Antibody variants against an IS3/IS911 family transposase

The site on this IS3/IS911 family transposase from Alphaproteobacteria posed a mixed chemical problem. Its helices and loops presented charged side chains, aromatic rings and exposed backbone close together, so a binder had to cover nonpolar surface while replacing the hydrogen bonds that polar groups would otherwise make with water. All structures and binding outcomes here were computed, not measured.

Target sequence, possibly one domain of the protein: MGKANFTEDFKRDAVVQITERGYPVAEVAARLGISKYSLYEWRKRYGKPAAVARDDDQAAEVRRLKRELQRVTEERDILKKAAAYFAKDAK

Starting antibody Fv: VH: EVQLVQSGAEVKKPGSSVKVSCKASGGTSNNYEVSWVRQAPGQGLEWMGGIGILEGITNYAQKFQGRVTITADESTSTAYMELSSLRSEDTAVYYCARLELFPPYYSSSWGQGTLVTVSS VL: NFMLTQPHSVSESPGKTVTISCTRSSGSIGSYYLYWYQQRPGSAPTTVIYRYDERPSGVPDRFSGSIDSSSNSASLTISGLKTEDEADYYCQSDDDVAEPDVFGGGTKLTVL

A model of the two together, with the target as the first chain:
Amino acid sequence: MGKANFTEDFKRDAVVQITERGYPVAEVAARLGISKYSLYEWRKRYGKPAAVARDDDQAAEVRRLKRELQRVTEERDILKKAAAYFAKDAK
Amino acid sequence: EVQLVQSGAEVKKPGSSVKVSCKASGGTSNNYEVSWVRQAPGQGLEWMGGIGILEGITNYAQKFQGRVTITADESTSTAYMELSSLRSEDTAVYYCARLELFPPYYSSSWGQGTLVTVSS
Amino acid sequence: NFMLTQPHSVSESPGKTVTISCTRSSGSIGSYYLYWYQQRPGSAPTTVIYRYDERPSGVPDRFSGSIDSSSNSASLTISGLKTEDEADYYCQSDDDVAEPDVFGGGTKLTVL
């Protein structure tokens, strides 16, 4: 077996960083300590179309900033899950 | 500091297959990638494919799809690359390279290379 | 697929500084990690720069890496050139659309 038993939730959360937040696969892989080949396969299996952005003058900038804050928070939460997963499997 | 030692040089006939091994020592991580890269005489480096050890998932360059198989045996810390249907254009030095996936050890190590000569 | 373009050769005198470029044809240079390898004649490659600008243990600090978003390129800079720096240098990066790793064509550095 491939020795890894990542949860489906973890895989989906990782793929969201790529498909919905637009981060490059290699960057997500490096941050999570996962092979980029795994993420390519997970993207194939769990990928969804990117969300459509809204356009407006000042309101668009406010929404962009709120999305950026959400992105940082979600990345932090994903990294916490990855750290917990690898600590369990590293034993 | 990981050291990679590859299997010895091989002379092959056209149409046959070759399997090159790449054994790691000194590594403590079980989370890495191994890439296979070849270099024909007087030419540059050409990526063939790679494997992520943790899930055993491979990716191959389109040029080699269908002729290359990359595997790993974690119990012996050895990765393998098998290239089938050999032709004279496959004469090259074949390298393995290992990329650690966690900081602070984002380093890569290279094997010494394996010369594969394809001649009739 | 994308390409990484390097000059075929560069030359410079001992003690001087040389810069080797690596230009990415598509996709932002800053979105895909880039590596530099040194290959002396008859030897296996060794990694001299990983992730744009980080040096592995044992690589002298006279080797440095950088990127420039405006030209979509990476650069390897070698200061205090020594005759032992005479080698072929390759950049390497990837692309999460086509999913292959790509090497530049290589740059032969001559130290005169």
């Amino acid at each position: 077996m491939g020795k890894a038993n990542f949860t489906e939730d973890f895989k989906r959360d990782a793929v969201v960083q790529i498909t919905e937040r637009g981060y490059p696969v290699a960057e997500v892989a490096a941050r999570l300590g996962i092979s980029k080949y795994s993420l390519y396969e997970w993207r194939k299996r769990y990928g969804k179309p990117a969300a459509v952005a809204r356009d407006d003058d000042q309101a668009a900038e406010v929404r962009r900033l709120k999305r950026e804050l959400q992105r940082v928070t979600e990345e932090r939460d994903i990294l916490k899950k990855a750290a917990a997963y690898f600590a369990k499997d590293a034993k | 500091e990981v050291q990679l030692v590859q299997s010895g040089a091989e002379v092959k006939k056209p149409g046959s297959s070759v399997k090159v091994s790449c054994k790691a020592s000194g590594g403590t991580s079980n989370n890495y990638e191994v890439s296979w890269v070849r270099q024909a005489p007087g030419q540059g480096l050409e990526w063939m494919g790679g494997i992520g050890i943790l899930e055993g998932i491979t990716n191959y360059a389109q040029k080699f799809q269908g002729r290359v198989t990359i595997t790993a045996d974690e119990s012996t810390s050895t990765a393998y690359m098998e290239l089938s249907s050999l032709r004279s254009e496959d004469t090259a030095v074949y390298y393995c390279a290992r990329l650690e996936l966690f900081p602070p050890y984002y380093s890569s190590s290279w094997g010494q290379g394996t010369l594969v000569t394809v001649s009739s | 697929n994308f390409m990484l373009t390097q000059p075929h050769s560069v030359s410079e005198s001992p003690g001087k500084t040389v810069t080797i470029s690596c230009t990415r044809s598509s996709g932002s240079i800053g979105s895909y990690y880039l590596y530099w390898y040194q290959q002396r004649p008859g030897s296996a490659p060794t990694t001299v720069i990983y992730r744009y600008d980080e040096r592995p243990s044992g690589v002298p600090d006279r080797f440095s890496g950088s990127i420039d978003s405006s030209s979509n390129s990476a650069s390897l800079t070698i200061s205090g050139l020594k005759t032992e720096d005479e080698a072929d240098y390759y950049c390497q990066s990837d692309d999460d659309v086509a999913e292959p790793d790509v090497f530049g064509g290589g740059t032969k550095l001559t130290v005169l």

Binder residues are marked heavy or light and numbered sequentially along each chain; residues without a chain name belong to the target. Each round was built on the running best, initially the starting design, and compared with it.

Round 1 made heavy Glu55Tyr and heavy Asn59Ile in CDR-H2. The glutamate had rested against the target's Phe6 and Trp42 and hydrogen-bonded to Ser38 and Trp42, while the asparagine had touched Tyr37. Modelled with the target, the variant was seemingly a far weaker binder. No reliable placement emerged, though a bulky phenol would plausibly struggle to reproduce the carboxylate's hydrogen bonds.

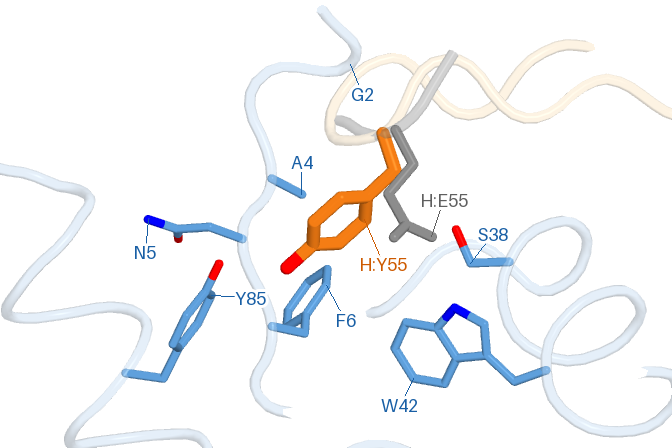
Heavy Glu55Tyr is overlaid on the earlier pose, with the old side chain gray, the new one orange, and target residues including Phe6, Ser38 and Trp42 blue. These views use one predicted model apiece and draw its polar contacts as dashes; some don't hold up in repeat predictions, and the text doesn't count them.

Round 2 combined heavy Glu33Arg, heavy Leu54Glu and heavy Glu55Asp. Heavy Glu33, in CDR-H1, had hydrogen-bonded to Ser35 and the Lys36 backbone and touched Tyr37; the leucine had met Ala4 and Phe86, beside heavy Glu55 at Ser38 and Trp42. Predicted binding suffered greatly. The complex could not be modelled with confidence, but reversing one charge and adding another at a nonpolar contact were both likely costs.

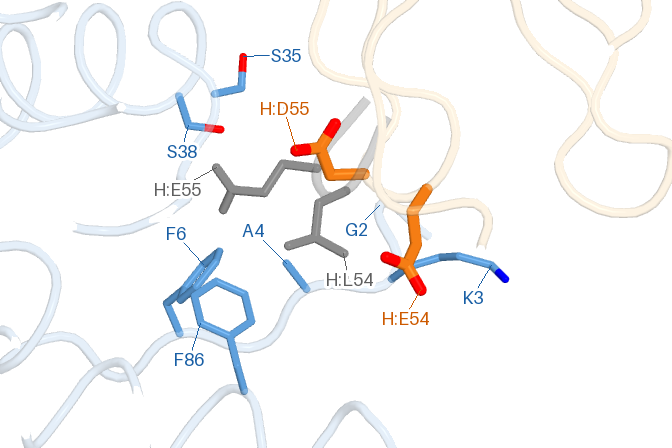
Heavy Leu54Glu and heavy Glu55Asp are overlaid on the earlier pose near Ala4, Phe6, Ser38 and Phe86.

Round 3 tried heavy Ile57Ala in CDR-H2 and heavy Pro103Gly in CDR-H3. The isoleucine had lain against Tyr37, Ser38 and Glu41, and the proline had no lasting contact. Computed affinity was roughly preserved, and the running best stood. Alanine still reached Tyr37, and heavy Glu55 gained a salt bridge to Lys11, perhaps offsetting the lost packing.

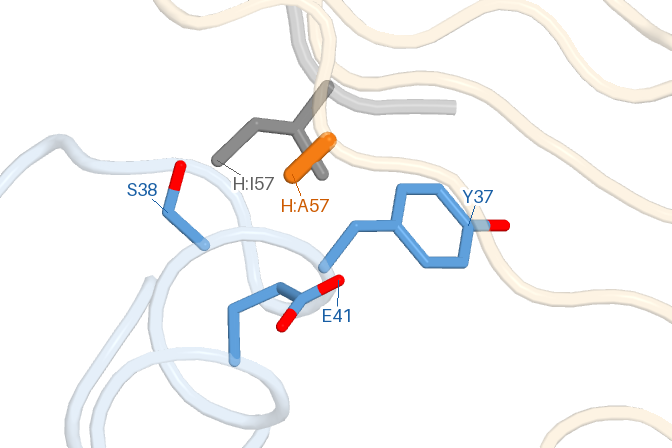
Heavy Ile57Ala is shown with Tyr37, Ser38 and Glu41.

Round 4 paired heavy Asn31Leu with heavy Glu55Tyr. The CDR-H1 asparagine had hydrogen-bonded to the Gly33 backbone, and the glutamate to Ser38 and Trp42. In silico, the pair was expected to lower affinity sharply. It gave no dependable structure; lost hydrogen bonding at either position could have been responsible.

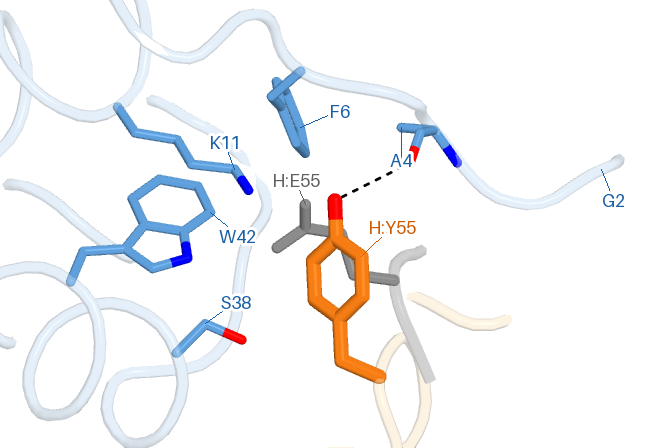
Heavy Glu55Tyr is shown among Phe6, Lys11, Ser38 and Trp42.

Round 5 joined heavy Ile57Ala, at the contact with Tyr37, Ser38 and Glu41, to heavy Phe102Leu in CDR-H3, where the ring had only grazed Leu32, Gly33 and Phe86. The modelled variant appeared to bind more strongly and became the running best. Alanine touched Tyr37 and Glu41, leucine met Gly33, light Asp96 reached Tyr40, and heavy Glu55 again bridged to Lys11. Since the alanine had given no net gain in round 3, the leucine may have helped, although neither was tested alone.

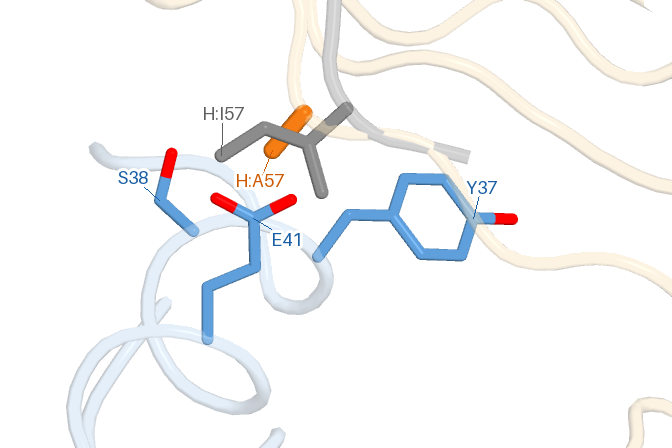
Heavy Ile57Ala is drawn beside Tyr37, Ser38 and Glu41.

Round 6 made light Ser31Arg and light Tyr33Phe in CDR-L1. The serine had brushed Pro24, and the tyrosine had covered Ala26 and Glu27. Predicted binding improved, and both changes were carried forward. Arginine lay against Pro24 and hydrogen-bonded to the Gly22 backbone, and phenylalanine added Ala30, though light Asp96 left Tyr40. A longer hydrogen-bond donor and a less polar ring probably suited this loop and alanine-rich helix face.

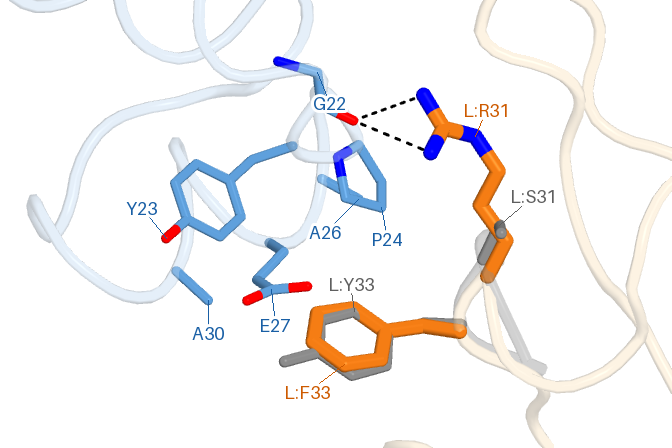
Light Tyr33Phe and light Ser31Arg are shown with Gly22, Pro24, Ala26, Glu27 and Ala30.

Round 7 introduced heavy Glu55Ala, heavy Leu102Arg and light Arg31Ser. The glutamate had engaged Phe6, Lys11, Ser38 and Trp42, the leucine by now only skimmed Gly33, and the arginine had held Gly22 and Pro24. With these changes, computed affinity slipped. The binder shifted, and all the new side chains made only glancing contacts. Heavy Leu54 lost Ala4, and gains elsewhere, including a salt bridge from light Glu99 to Lys44, apparently did not repay the missing polar interactions.

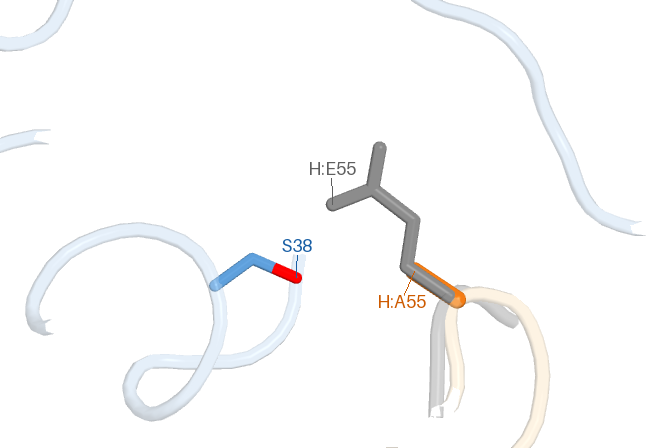
Heavy Glu55Ala is shown near Ser38, with the old binder overlaid on the new pose.

Round 8 made heavy Glu33Ser and heavy Asn59Ile. Both old residues had touched Tyr37, and the glutamate had also bonded to Ser35 and the Lys36 backbone. The calculation pointed to lower affinity. Serine kept only Tyr37, while isoleucine touched Tyr37 and Tyr40. Heavy Glu100 took up a hydrogen bond to the target's Ser35, but heavy Glu55 lost its bond to Ser38, suggesting an incompletely repaired polar network.

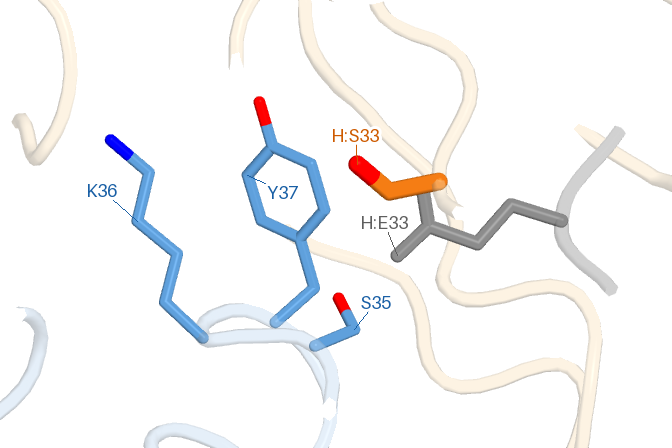
Heavy Glu33Ser is shown with the target's Ser35, Lys36 and Tyr37.

Round 9 tried heavy Glu55Phe and light Phe33Met. The glutamate had bonded to Lys11, Ser38 and Trp42, and the light-chain ring had spanned Ala26, Glu27 and Ala30. In the model, this was seemingly a much weaker binder. The new phenylalanine still lay against Phe6 and Trp42 but made no polar bonds, methionine reached only Ala26, and light Glu99 lost Tyr40 and Arg43. Nonpolar contact alone seemed insufficient at heavy position 55.

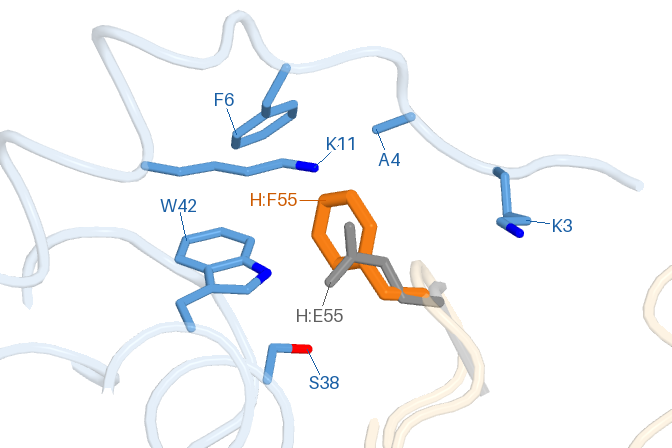
Heavy Glu55Phe is shown among Phe6, Lys11, Ser38 and Trp42.

Round 10 made light Asp94Trp and light Glu99Asp in CDR-L3. The aspartate had formed a salt bridge with Lys36, and the glutamate had bridged to Arg43 while resting on Tyr40. Modelled binding suffered badly. Tryptophan touched Ala26 and Lys36, but the shortened acid held no persistent contact. Although heavy Glu33 now bridged to Lys36, losing the light chain's charge pairs was the likely cost.

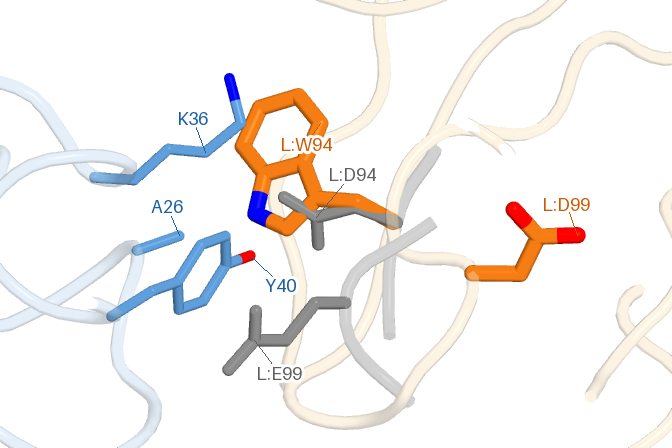
Light Asp94Trp and light Glu99Asp are shown with Ala26, Lys36 and Tyr40, the old binder overlaid on the new pose.

Round 11 combined heavy Glu33Met with heavy Gly50Met. The glutamate had bonded to Ser35 and the Lys36 backbone, and the CDR-H2 glycine had just reached Tyr37. Predicted affinity fell steeply. No trustworthy complex resulted; methionine could not replace those hydrogen bonds, and extra bulk may have crowded Tyr37.

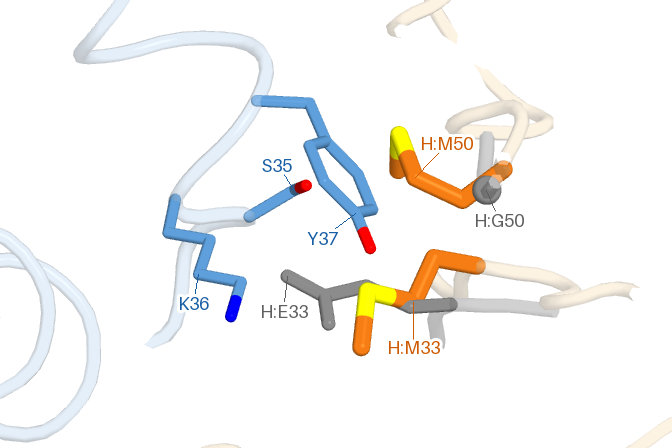
Heavy Glu33Met and heavy Gly50Met are overlaid on the earlier pose beside the target's Ser35, Lys36 and Tyr37.

Round 12 made heavy Glu55Lys and light Asp101Phe, replacing acids that had paired with Lys11 and Lys36, respectively. In silico, these were expected to reduce affinity greatly. The binder's position was uncertain, but both target lysines would have lost a partner, and Lys11 might have faced a like charge.

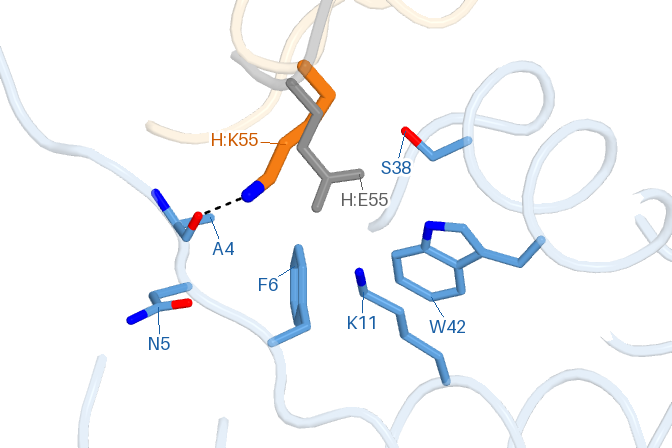
Heavy Glu55Lys is shown near Phe6, Lys11, Ser38 and Trp42.

Round 13 paired heavy Gly52Val with light Asp96Leu. The CDR-H2 glycine had brushed Ser35 and Tyr37. The aspartate had touched Val25 and hydrogen-bonded to its backbone, while its own backbone bonded to Arg43. As modelled, the variant looked a far weaker binder. Without a credible structure the cause remained open, though crowding by valine and the loss of a hydrogen-bond acceptor were both plausible.

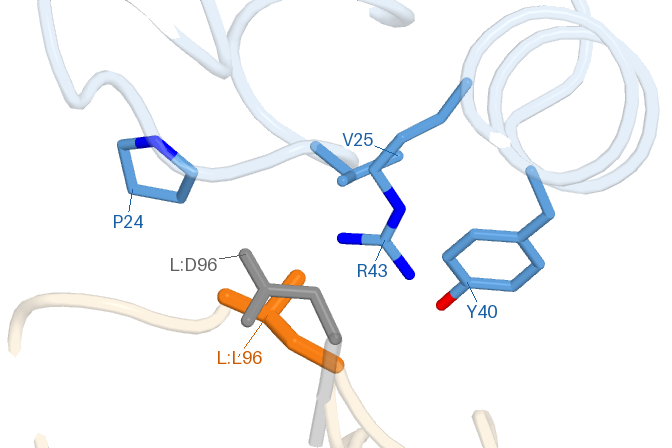
Light Asp96Leu is overlaid on the earlier pose near Pro24, Val25, Tyr40 and Arg43.

Round 14 introduced light Arg31Lys, light Phe33Ile and light Glu99Gln. The arginine had engaged Gly22 and Pro24, the ring Ala26, Glu27 and Ala30, and the glutamate Tyr40 and Arg43. Computed binding suffered. Lysine kept Pro24 without the backbone bond, isoleucine missed Ala30, and glutamine found no stable partner. Even these mild substitutions seemed to discard useful features: the guanidinium, the ring's reach and the negative charge.

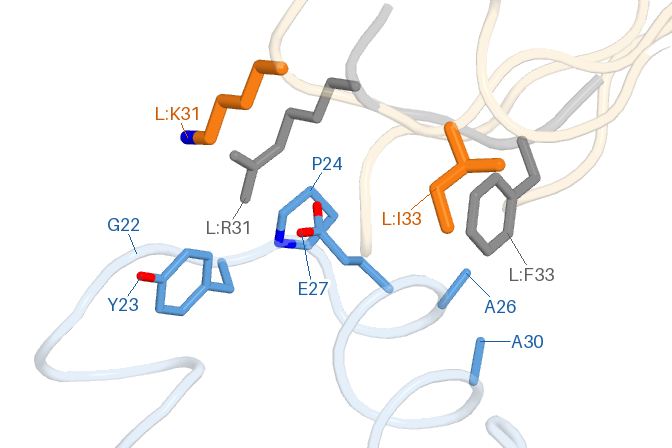
Light Phe33Ile and light Arg31Lys are shown with Gly22, Pro24, Ala26, Glu27 and Ala30.

Round 15 made heavy Leu54Ile, heavy Glu55Gln and light Phe33Leu. The old leucine had touched Ala4, the glutamate had bonded to Lys11, Ser38 and Trp42, and the ring had covered Ala26, Glu27 and Ala30. Predicted affinity slipped. Isoleucine retained Ala4, whereas light Leu33 reached only Ala26. Glutamine kept Phe6 and Trp42 and bonded to the Ala4 backbone, but lost Lys11 and Ser38, suggesting that charge mattered as well as shape.

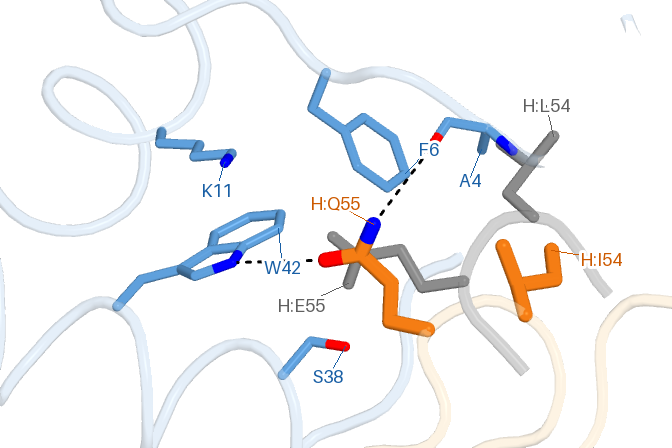
Heavy Glu55Gln and heavy Leu54Ile are shown with Ala4, Phe6, Lys11, Ser38 and Trp42.

Round 16 altered CDR-H3 with heavy Leu102Phe, heavy Pro103Gly and heavy Ser107Tyr. The leucine had skimmed Gly33, and the others had no lasting contact. The calculation indicated higher affinity, and the variant became the running best. The restored phenylalanine now rested on Lys80, tyrosine grazed Tyr37, heavy Leu101 gained Gly33, and heavy Tyr105 gained Ala26 and Ala29. Glycine may have let the loop settle differently, but it had brought no net gain in round 3, so the credit belonged to the combination.

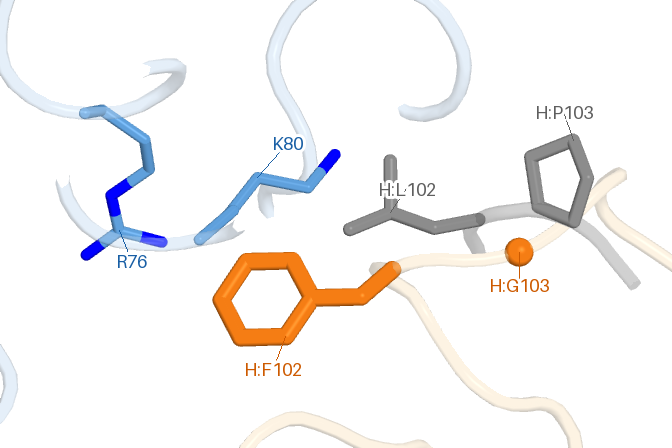
Heavy Leu102Phe and heavy Pro103Gly are shown with Arg76 and Lys80, the old binder overlaid on the new pose.

Round 17 tried heavy Glu55Asp, heavy Leu101Ile and light Arg31Asp. The glutamate had engaged Phe6, Lys11, Ser38 and Trp42, the leucine Gly33, Ile34 and Ser35, and the arginine Gly22 and Pro24. The modelled variant was seemingly a much weaker binder. Isoleucine preserved its contacts, but light Asp31 merely brushed Pro24. Heavy Asp55 kept only Ser38 and sat near the like-charged Glu41, so it was probably too short for this position.

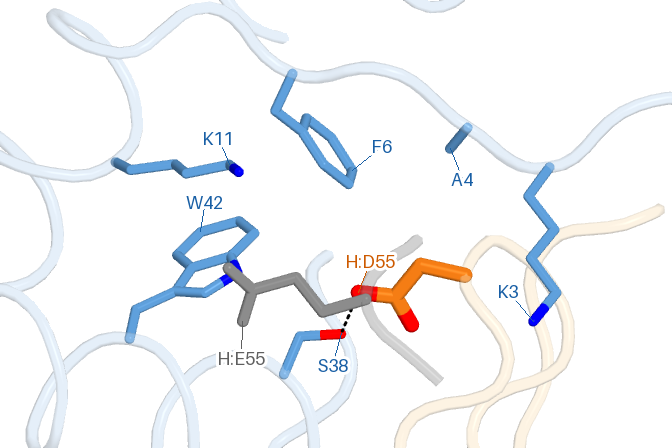
Heavy Glu55Asp is shown among Phe6, Lys11, Ser38 and Trp42.

The best design overall came from round 16 and was predicted to bind far better than the start, with a confidently modelled interface. It carried heavy Ile57Ala, heavy Pro103Gly, heavy Ser107Tyr, light Ser31Arg and light Tyr33Phe, with heavy position 102 back at phenylalanine.

Final sequence: VH: EVQLVQSGAEVKKPGSSVKVSCKASGGTSNNYEVSWVRQAPGQGLEWMGGIGILEGATNYAQKFQGRVTITADESTSTAYMELSSLRSEDTAVYYCARLELFGPYYYSSWGQGTLVTVSS VL: NFMLTQPHSVSESPGKTVTISCTRSSGSIGRYFLYWYQQRPGSAPTTVIYRYDERPSGVPDRFSGSIDSSSNSASLTISGLKTEDEADYYCQSDDDVAEPDVFGGGTKLTVL

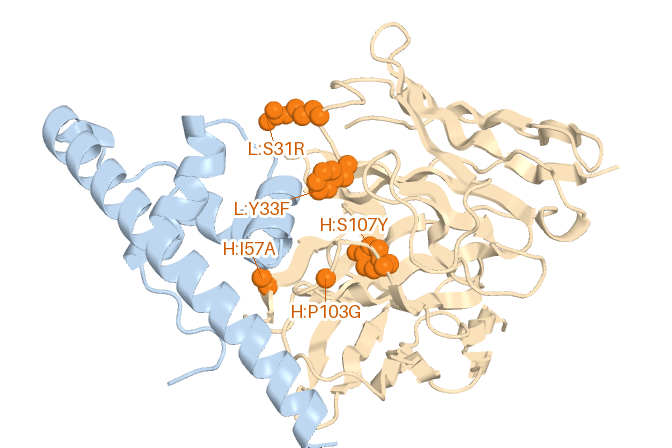
The final complex is shown with the target pale blue, the binder pale orange, and side chains that differ from the start as orange spheres.

The predictions favored acids of the proper reach facing the target's basic and hydrogen-bonding groups. Heavy Glu55 served Lys11, Ser38 and Trp42, and heavy Glu33 served Ser35 and the Lys36 backbone. Light Asp94 and light Asp101 paired with Lys36, light Glu99 with Arg43, and light Asp96 with the Val25 backbone. Every variant that replaced one of these ranked lower, although each carried other changes too; the evidence was most consistent for heavy Glu55.

Around those acids, the models preferred light Arg31 at Gly22 and Pro24, light Phe33 and heavy Tyr105 as rings on the Ala26 helix, and nonpolar heavy Leu101 and heavy Phe102 near Ile34 and Lys80. Tyr37 lay against heavy Trp47, heavy Ala57 and heavy Asn59, and the nearby heavy Gly50 and heavy Gly52 appeared best left small. The predictions argued against shortening, neutralizing or reversing the interface acids, adding bulk at those glycines, or trading the ring at light position 33 for an aliphatic side chain.